Tuning a nanobody against an Aspergillus kinase domain

The target, a protein kinase domain-containing protein from Aspergillus: MDEEIWSFDCTGTVIKYDGKEYRIREQLTEVLDDRMGQRHVLALAENTKTAEPHMVKIRYELNPKYFDFDNPEEERKIAIDHFSCEVDAAERLGDAGYGPKYVAHWGQFQGLRWPFDGGAVFFLVMDTVPGEDVDEIRDELSDGQLDSIRAQLARILEFMRKNGYKLDEQHPSLLRYDKVADKLYLVDLTFIGFTDPNSETSILVEEDSTYVEAFNIWRYPYGESPQSPSLAEPFDLSEENICHGSPDGW

The starting nanobody: DVQLVESGGGLVQPGGSLRLSCAASGRTYGTKVTGWFRQAPGKEREFVVAIRPGSSGDDAVSLEGRFTISRDNAKNTVYLQINSLRPEDTAVYYCASQHVAFVDDIFPDYLFEYWGQGTLVTVSS

Predicted structure:
């Protein structure tokens, strides 16, 4: 699949809703969702009149001819319902103090210079939260701060589960951590999925849950990996080492 | 999970008027757009009118000026007023809602997540 078809740098774009204008300042993430034929973007923006900072989540419908849909019209219905659920989750997280506060959401149809002219595009505008991307700072954090992050993450994930939501993929870049306040936020719901909190398959989330561990909220001392890959000497024609067979769990 | 229940359908004479009601219950706080569609026998479902967030309905996008829409937020109810009824207005009328408002003045039915069961309007010829 040609990744240029799916790529679209939204930086500098002005989006408008309900008498307000937002300028996209920086694209933070870009994820292709081939199940729903969408491109997901998390970006930083600002209100053009007040300069107030915002986070914006964008979903672009992509041309369905590039996906193997059995029923494209049904996929469109699934996609809008999925966006509505992301909005609901964002509102609940923001109201609980676990994420940025909700501001607005809407849809519109894409124009000629967009990834799919005539396709839908969805916007979710939120405020911002303090702190830094956990993936960027985790090597600088103390053991106590990492413990605090995991404890807060478990509470956030359990809150989501009780409200019928989960994350289908886990990564520390979904999180921001304010070192001064010792406060964790979930800012990126790109991987939101559904769970029935009354089902046996919807398992209560605690600090030692696999869902928390999958975020990889750890710091290794410099030079001490639990599985230090032996750098196979790539230009040495002696025997091949197991560089990728690192077995030790942590 | 929004539940929509239409009422007010029935038999009317040409040139008459009718008011339909759409009562909403459940998770209504997230509803952004409420609209009316109709489906005549043997025809595709068509858009009639919708009411947007923050609107009283006076500026609603509609199929024709004979159709007007209003809301009563205290009752979680949206009304469709049909004036100057014609035999071709005979159809099942559906209430529908969106949690995602589109800024475009185009209302394809796939954008509406929740639907009522419909109420029949018959205009005698």
């Amino acid at each position: 699949m040609d990744e240029e078809i799916w790529s679209f740098d939204c930086t500098g774009t002005v989006i408008k809703y309900d008498g307000k204008e937002y300028r996209i300042r920086e694209q933070l993430t870009e994820v292709l969702d081939d199940r729903m034929g969408q491109r997901h973007v998390l970006a930083l923006a600002e209100n053009t009149k007040t300069a107030e900072p915002h986070m914006v989540k964008i979903r672009y419908e992509l041309n369905p001819k590039y996906f193997d849909f059995d029923n494209p019209e049904e996929e469109r219905k699934i996609a809008i319902d999925h966006f509505s659920c992301e909005v609901d989750a964002a509102e609940r997280l923001g109201d609980a103090g676990y994420g940025p506060k909700y501001v607005a959401h809407w849809g519109q149809f894409q124009g000629l210079r967009w990834p799919f002219d005539g396709g839908a595009v969805f916007f979710l505008v939120m405020d911002t939260v303090p702190g830094e991307d956990v993936d960027e700072i985790r090597d600088e954090l103390s053991d106590g701060q990492l413990d605090s992050i995991r404890a807060q993450l478990a509470r956030i994930l359990e809150f989501m589960r009780k409200n019928g939501y989960k994350l289908d993929e886990q990564h520390p870049s979904l999180l921001r951590y304010d070192k001064v306040a010792d406060k964790l936020y979930l800012v990126d719901l790109t991987f939101i999925g559904f769970t029935d909190p009354n089902s046996e398959t919807s398992i209560l989330v605690e600090e030692d849950s696999t869902y928390v561990e999958a975020f990889n909220i750890w710091r290794y001392p410099y030079g001490e990996s639990p599985q230090s890959p032996s750098l196979a000497e790539p230009f040495d024609l002696s025997e091949e080492n197991i560089c990728h067979g690192s077995p030790d769990g942590w | 999970d929004v539940q929509l229940v239409e009422s007010g359908g029935g038999l009317v004479q040409p040139g008459g008027s009718l008011r339909l009601s759409c009562a909403a219950s459940g998770r209504t706080y997230g509803t952004k757009v409420t609209g009316w569609f109709r489906q005549a026998p043997g025809k595709e479902r068509e858009f009639v009118v919708a009411i947007r967030p923050g609107s009283s309905g006076d500026d609603a996008v509609s199929l024709e000026g004979r159709f007007t829409i209003s809301r009563d937020n205290a009752k979680n109810t949206v009304y469709l007023q049909i004036n100057s009824l014609r035999p071709e207005d005979t159809a099942v009328y559906y209430c529908a809602s969106q949690h995602v408002a589109f800024v475009d003045d185009i209302f394809p039915d796939y954008l509406f997540e929740y639907w009522g069961q419909g109420t029949l309007v018959t205009v005698s010829s």

The site combines strands, which carry target Tyr17, His105 to Phe109, Ala120 and Phe122, with a helical stretch from Arg76 to Ser84. The nanobody meets both mainly through CDR3, whose Ala101 and Val103 form backbone hydrogen bonds with target Gly107. Numbering is sequential along each chain, not by an antibody scheme.

Every structure and binding outcome here is computed, not measured. Each step makes replacements in the parent, the best design so far.

1. Is the H99L/V103H/D104F variant a poorer binder than the parent? Result: yes, it is predicted to be far poorer. In the parent's CDR3, His99 and Asp104 hydrogen-bond to the target's backbone, while Val103 rests against target Tyr17, Trp106 and Gln108. Losing polar groups and crowding that surface could both hurt, but the variant has no reliable modelled placement to inspect.

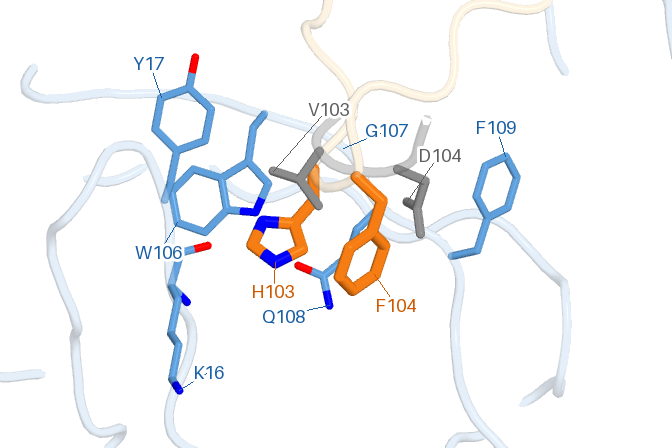
V103H and D104F near target Tyr17, Trp106 and Phe109, with old side chains gray, new ones orange and target residues blue. Here and below, any dashes link polar atoms that lie close in one sampled model; the discussion ignores those that don't recur across predictions.

2. Would swapping the parent for F102Y/D104Q improve our hit? Result: no, a large predicted setback. Binder Phe102 lies against target Gly107 to Phe109, Ala120 and Phe122. Tyrosine loses Ala120, perhaps because its hydroxyl suits this greasy patch badly. Binder Gln104 also gives up aspartate's hydrogen bond to the target's Phe109 backbone, so either replacement could be responsible.

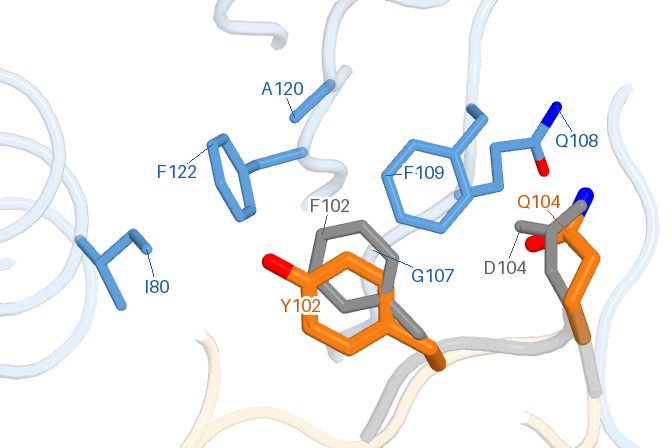
F102Y and D104Q with target Phe109, Ala120 and Phe122.

3. What does A101T/V103M do to the interaction? Result: it loosens it greatly, by prediction. These are the binder positions that pair with target Gly107. Larger side chains might disturb that close backbone approach, though the complex is too uncertain to show it.

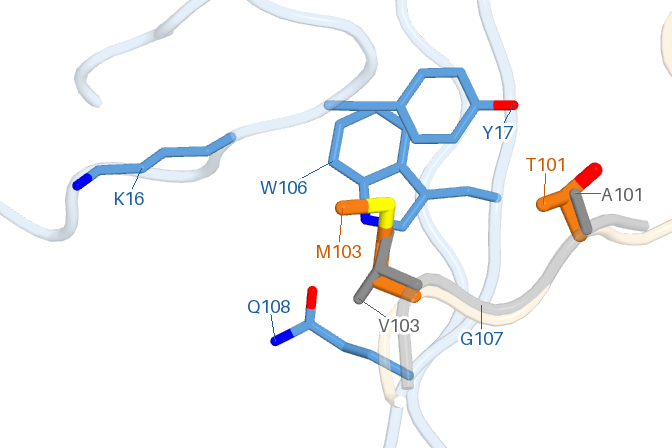
A101T and V103M with target Tyr17, Trp106 and Gly107.

4. Does R27E/Y110A/L111N improve or worsen binding? Result: it sharply worsens predicted binding. The parent's Arg27, in CDR1, forms a salt bridge with target Asp88, while Tyr110 and Leu111 cover target Arg76, Lys77 and Ile80. Reversing the charge and stripping that cover are both plausible costs, but no dependable bound arrangement emerges.

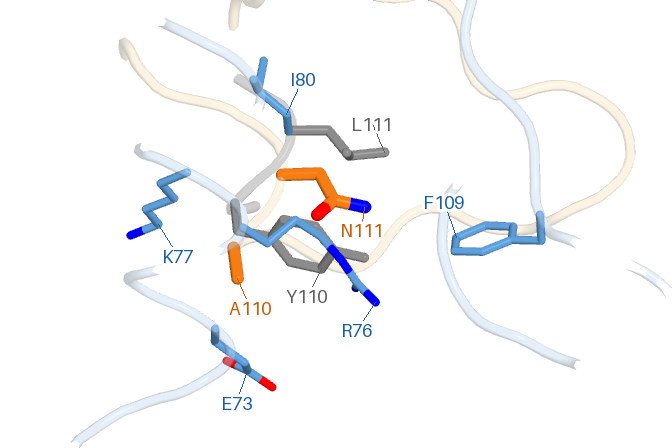
Y110A and L111N with target Arg76, Lys77 and Ile80.

5. Could R27Y/D104W/E113Y boost affinity for the target? Result: no, it likely reduces it a great deal. Bulky aromatics replace the binder's charged partners for target Asp88, the Phe109 backbone and Ser84. The model cannot place this variant with confidence, leaving the cause open.

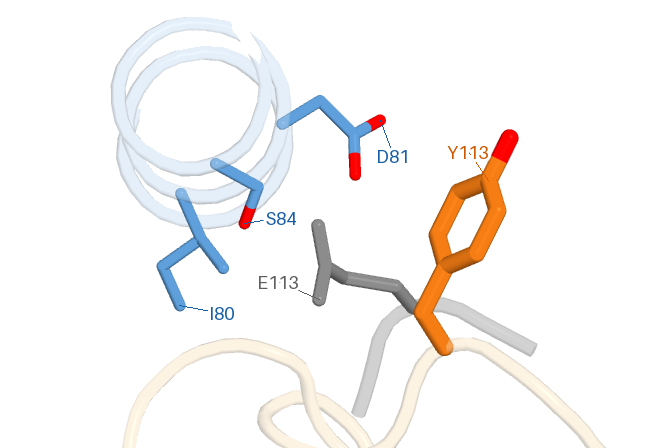
E113Y with target Ile80, Asp81 and Ser84.

6. Is the S55E/E113K variant a stronger binder? Result: yes, it is predicted to be stronger. Binder Glu113 hydrogen-bonds to target Ser84 but sits beside the equally negative Asp81. Lysine trades that arrangement for a salt bridge with Asp81. This probably explains the gain, since binder position 55, in CDR2, makes no lasting contact before or after. Both replacements carry forward.

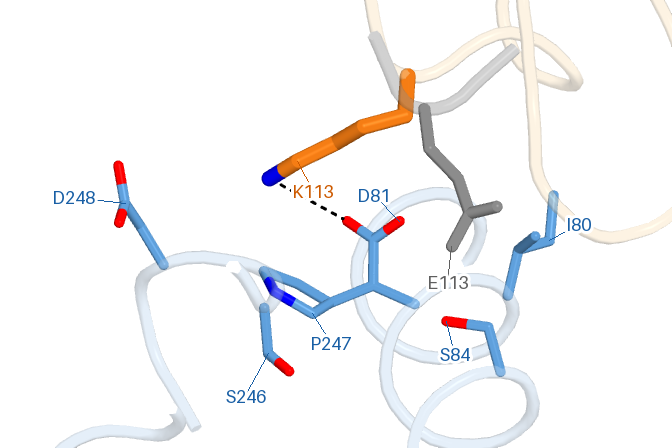
E113K with target Ile80, Asp81 and Ser84.

7. Is R27Y/Y29E/Y110Q a poorer binder than this new parent? Result: yes, far poorer in the model. Binder positions 27 and 29 have no stable hold on the target in either design. Gln110, however, only grazes the helix where tyrosine lay against target Arg76 and Lys77, making the missing ring the leading suspect. Binder Lys32 also slips off target His105.

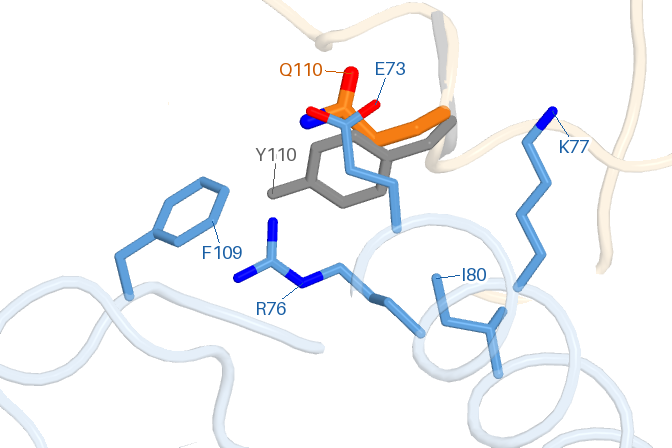
Y110Q with target Glu73, Arg76, Lys77 and Ile80.

8. Would moving to F102Y/V103T give us a better hit? Result: no, the prediction is a major setback. Binder Tyr102 again loses target Ala120. Thr103 keeps the backbone pairing with target Gly107 but lets go of Gln108. Each adds a hydroxyl to a nonpolar side chain, and this step cannot separate their effects.

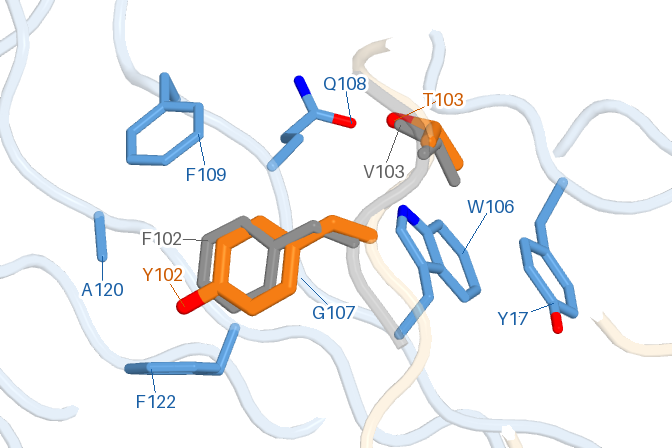
F102Y and V103T with target Tyr17, Gln108, Phe109 and Ala120.

9. What does Q98Y/H99L/F102V do to the interaction? Result: it is expected to loosen it severely. The parent's Gln98 touches target Ile80, His99 bonds to the target's His105 backbone, and Phe102 spans the strand surface. Valine is probably too small to stand in for that ring, but there is no trustworthy complex to check.

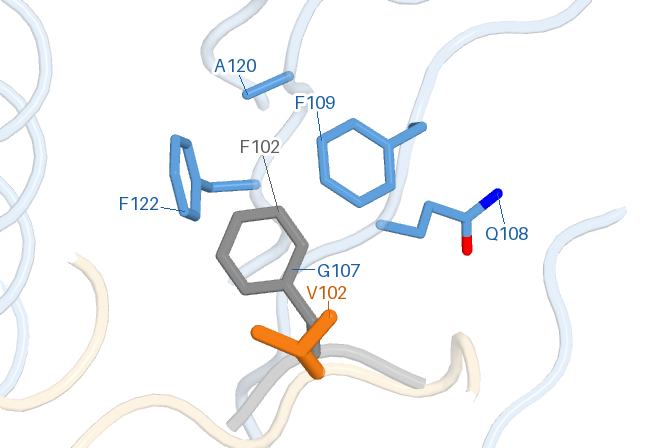
F102V with target Phe109, Ala120 and Phe122.

10. Does P53E/F102W help or hurt binding? Result: it helps, according to the prediction. Binder Trp102 keeps all of phenylalanine's partners, and its larger ring may fill the patch better. Nearby, binder Ala101 gains target Tyr17 and Trp106, and binder Ile106 reaches target Phe109. In CDR2, Glu53 merely loses proline's faint touch on target Tyr17. This pair joins the parent.

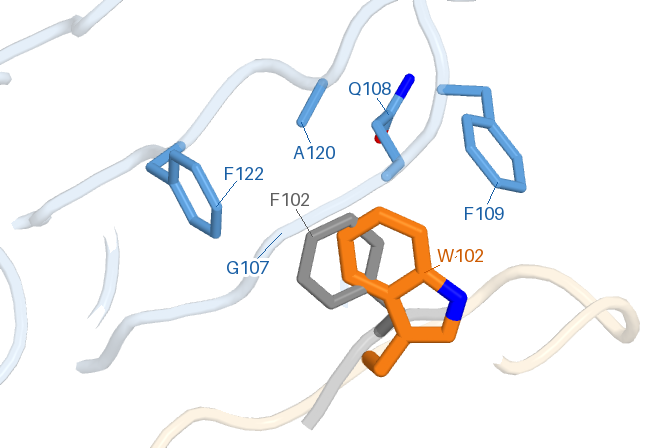
F102W with target Gln108, Phe109, Ala120 and Phe122.

11. Could W102F/K113E boost affinity? Result: no, it likely reduces it. Restoring these starting residues turns the salt bridge with target Asp81 back into a meeting of like charges, and binder Ala101 loses target Tyr17 and Trp106. Because both CDR2 glutamates remain, this supports the value of binder Trp102 and Lys113 as a pair.

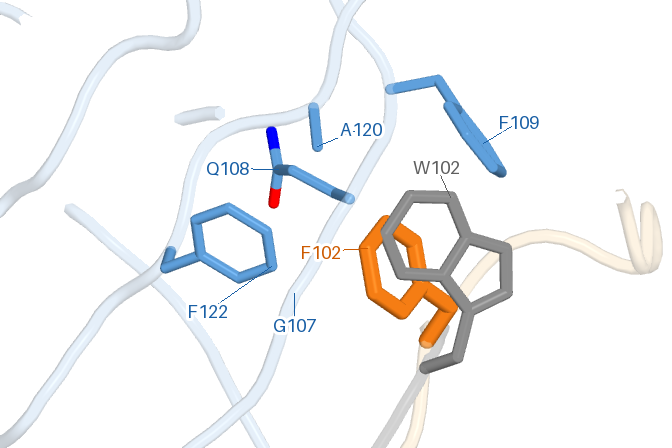
W102F with target Gln108, Phe109, Ala120 and Phe122.

12. Is Y110L/K113H a stronger binder? Result: no, it is modelled as much weaker. Binder Leu110 keeps target Arg76 but loses Lys77 and Ile80. His113 still hydrogen-bonds to target Asp81, but histidine is usually uncharged and the salt bridge is gone. Both changes plausibly weaken the grip on the helix.

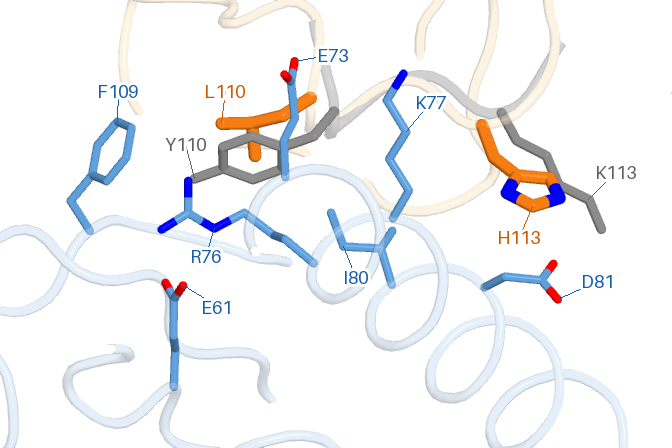
Y110L and K113H with target Arg76, Lys77, Ile80 and Asp81.

13. Is V100F/W102F/I106A a poorer binder than the parent? Result: yes, predicted binding is poorer. Binder Phe100 keeps target Ile80, Phe83 and Phe122 but loses Ser84. Binder Phe102 falls short of target Ala120 and Phe122, and Ala106 scarcely reaches target Phe109. Extra bulk at position 100 seems not to make up for the smaller side chains elsewhere.

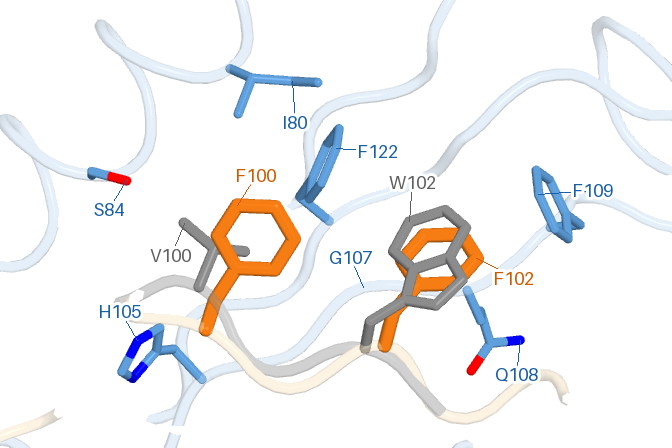
V100F and W102F with target Ile80, Ser84, Phe109 and Phe122.

14. Would switching to A101V/P108R improve our hit? Result: no, a large setback is predicted. Binder Val101 keeps its backbone bond to target Gly107 but loses Trp106, and Arg108 abandons proline's contact with target Phe109. Binder Val100 also leaves target Ile80, Ser84 and Phe122, suggesting that a branched side chain or the loss of a rigid proline shifts the loop.

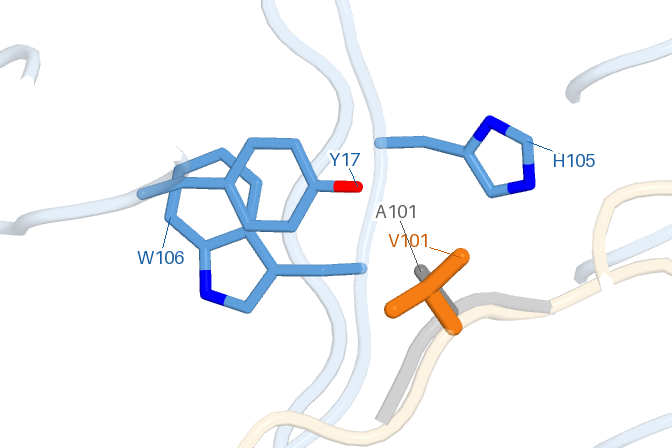
A101V with target Tyr17, His105 and Trp106.

15. What does V103T/I106M do to the interaction? Result: nothing notable; the predicted interaction holds. Binder Thr103 loses target Gln108 but adds a hydrogen bond to the Gly107 backbone, while Met106 covers target Phe109 as isoleucine does. Threonine's acceptability here points toward Tyr102 as the trouble in step 8, although the parents differ. Neither replacement is kept.

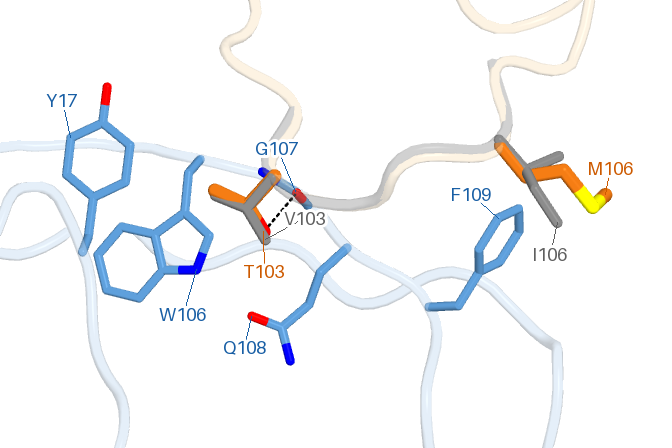
V103T and I106M with target Tyr17, Gly107 and Phe109.

16. Does G54L/D104N/Y110W improve or worsen binding? Result: it improves predicted binding. In CDR2, Leu54 reaches target Tyr17 and Asp18 where glycine had no steady contact, and binder Glu55 and Ser56 now hydrogen-bond to Asp18. Binder Asn104 preserves the bond to the target's Phe109 backbone. Binder Trp110 keeps target Arg76 and Ile80, drops Lys77, and gains Phe109 and Ala120, the latter relinquished by binder Trp102. The wider footprint may explain the gain, but no single replacement can claim it. All are kept.

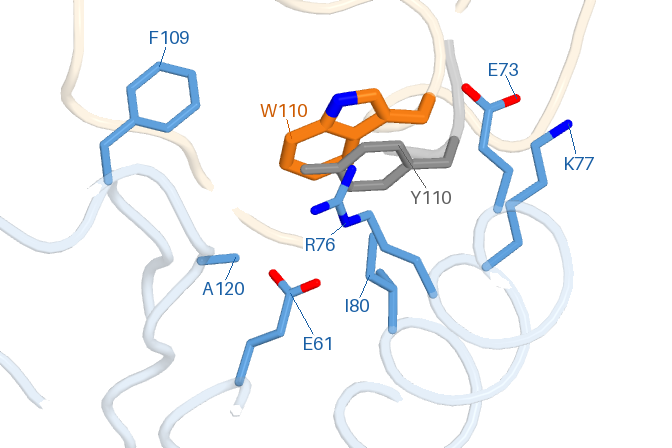
Y110W with target Arg76, Ile80, Phe109 and Ala120.

The best design carries P53E/G54L/S55E/F102W/D104N/Y110W/E113K. It has a confidently modelled interface and is predicted to bind far better than the start.

Its sequence: DVQLVESGGGLVQPGGSLRLSCAASGRTYGTKVTGWFRQAPGKEREFVVAIRELESGDDAVSLEGRFTISRDNAKNTVYLQINSLRPEDTAVYYCASQHVAWVNDIFPDWLFKYWGQGTLVTVSS

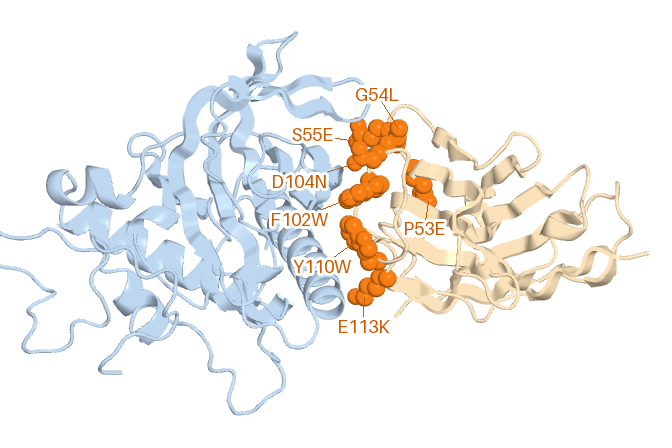
The final complex, with the target pale blue, the binder pale orange and side chains that differ from the start as orange spheres.

So what does this target want? The predictions favor a CDR3 that pairs its backbone with target Gly107 through compact residues: alanine at binder position 101, and valine or threonine at 103. They favor tryptophans at 102 and 110 around target Phe109, with the latter also covering the helix at Arg76 and Ile80. Binder position 113 prefers a positive charge opposite target Asp81, and 104 suits aspartate or asparagine, which bond to the Phe109 backbone.

Around that core, the favored designs keep binder His99, Val100, Pro108 and a sizeable nonpolar residue at 106, while Leu54 accompanies a new CDR2 foothold at target Tyr17 and Asp18. The predictions argue against tyrosine or valine at 102, nonaromatic residues at 110, an acid at 113, and extra bulk at 101 or 103. Since every replacement was tested alongside others, these preferences remain inferences.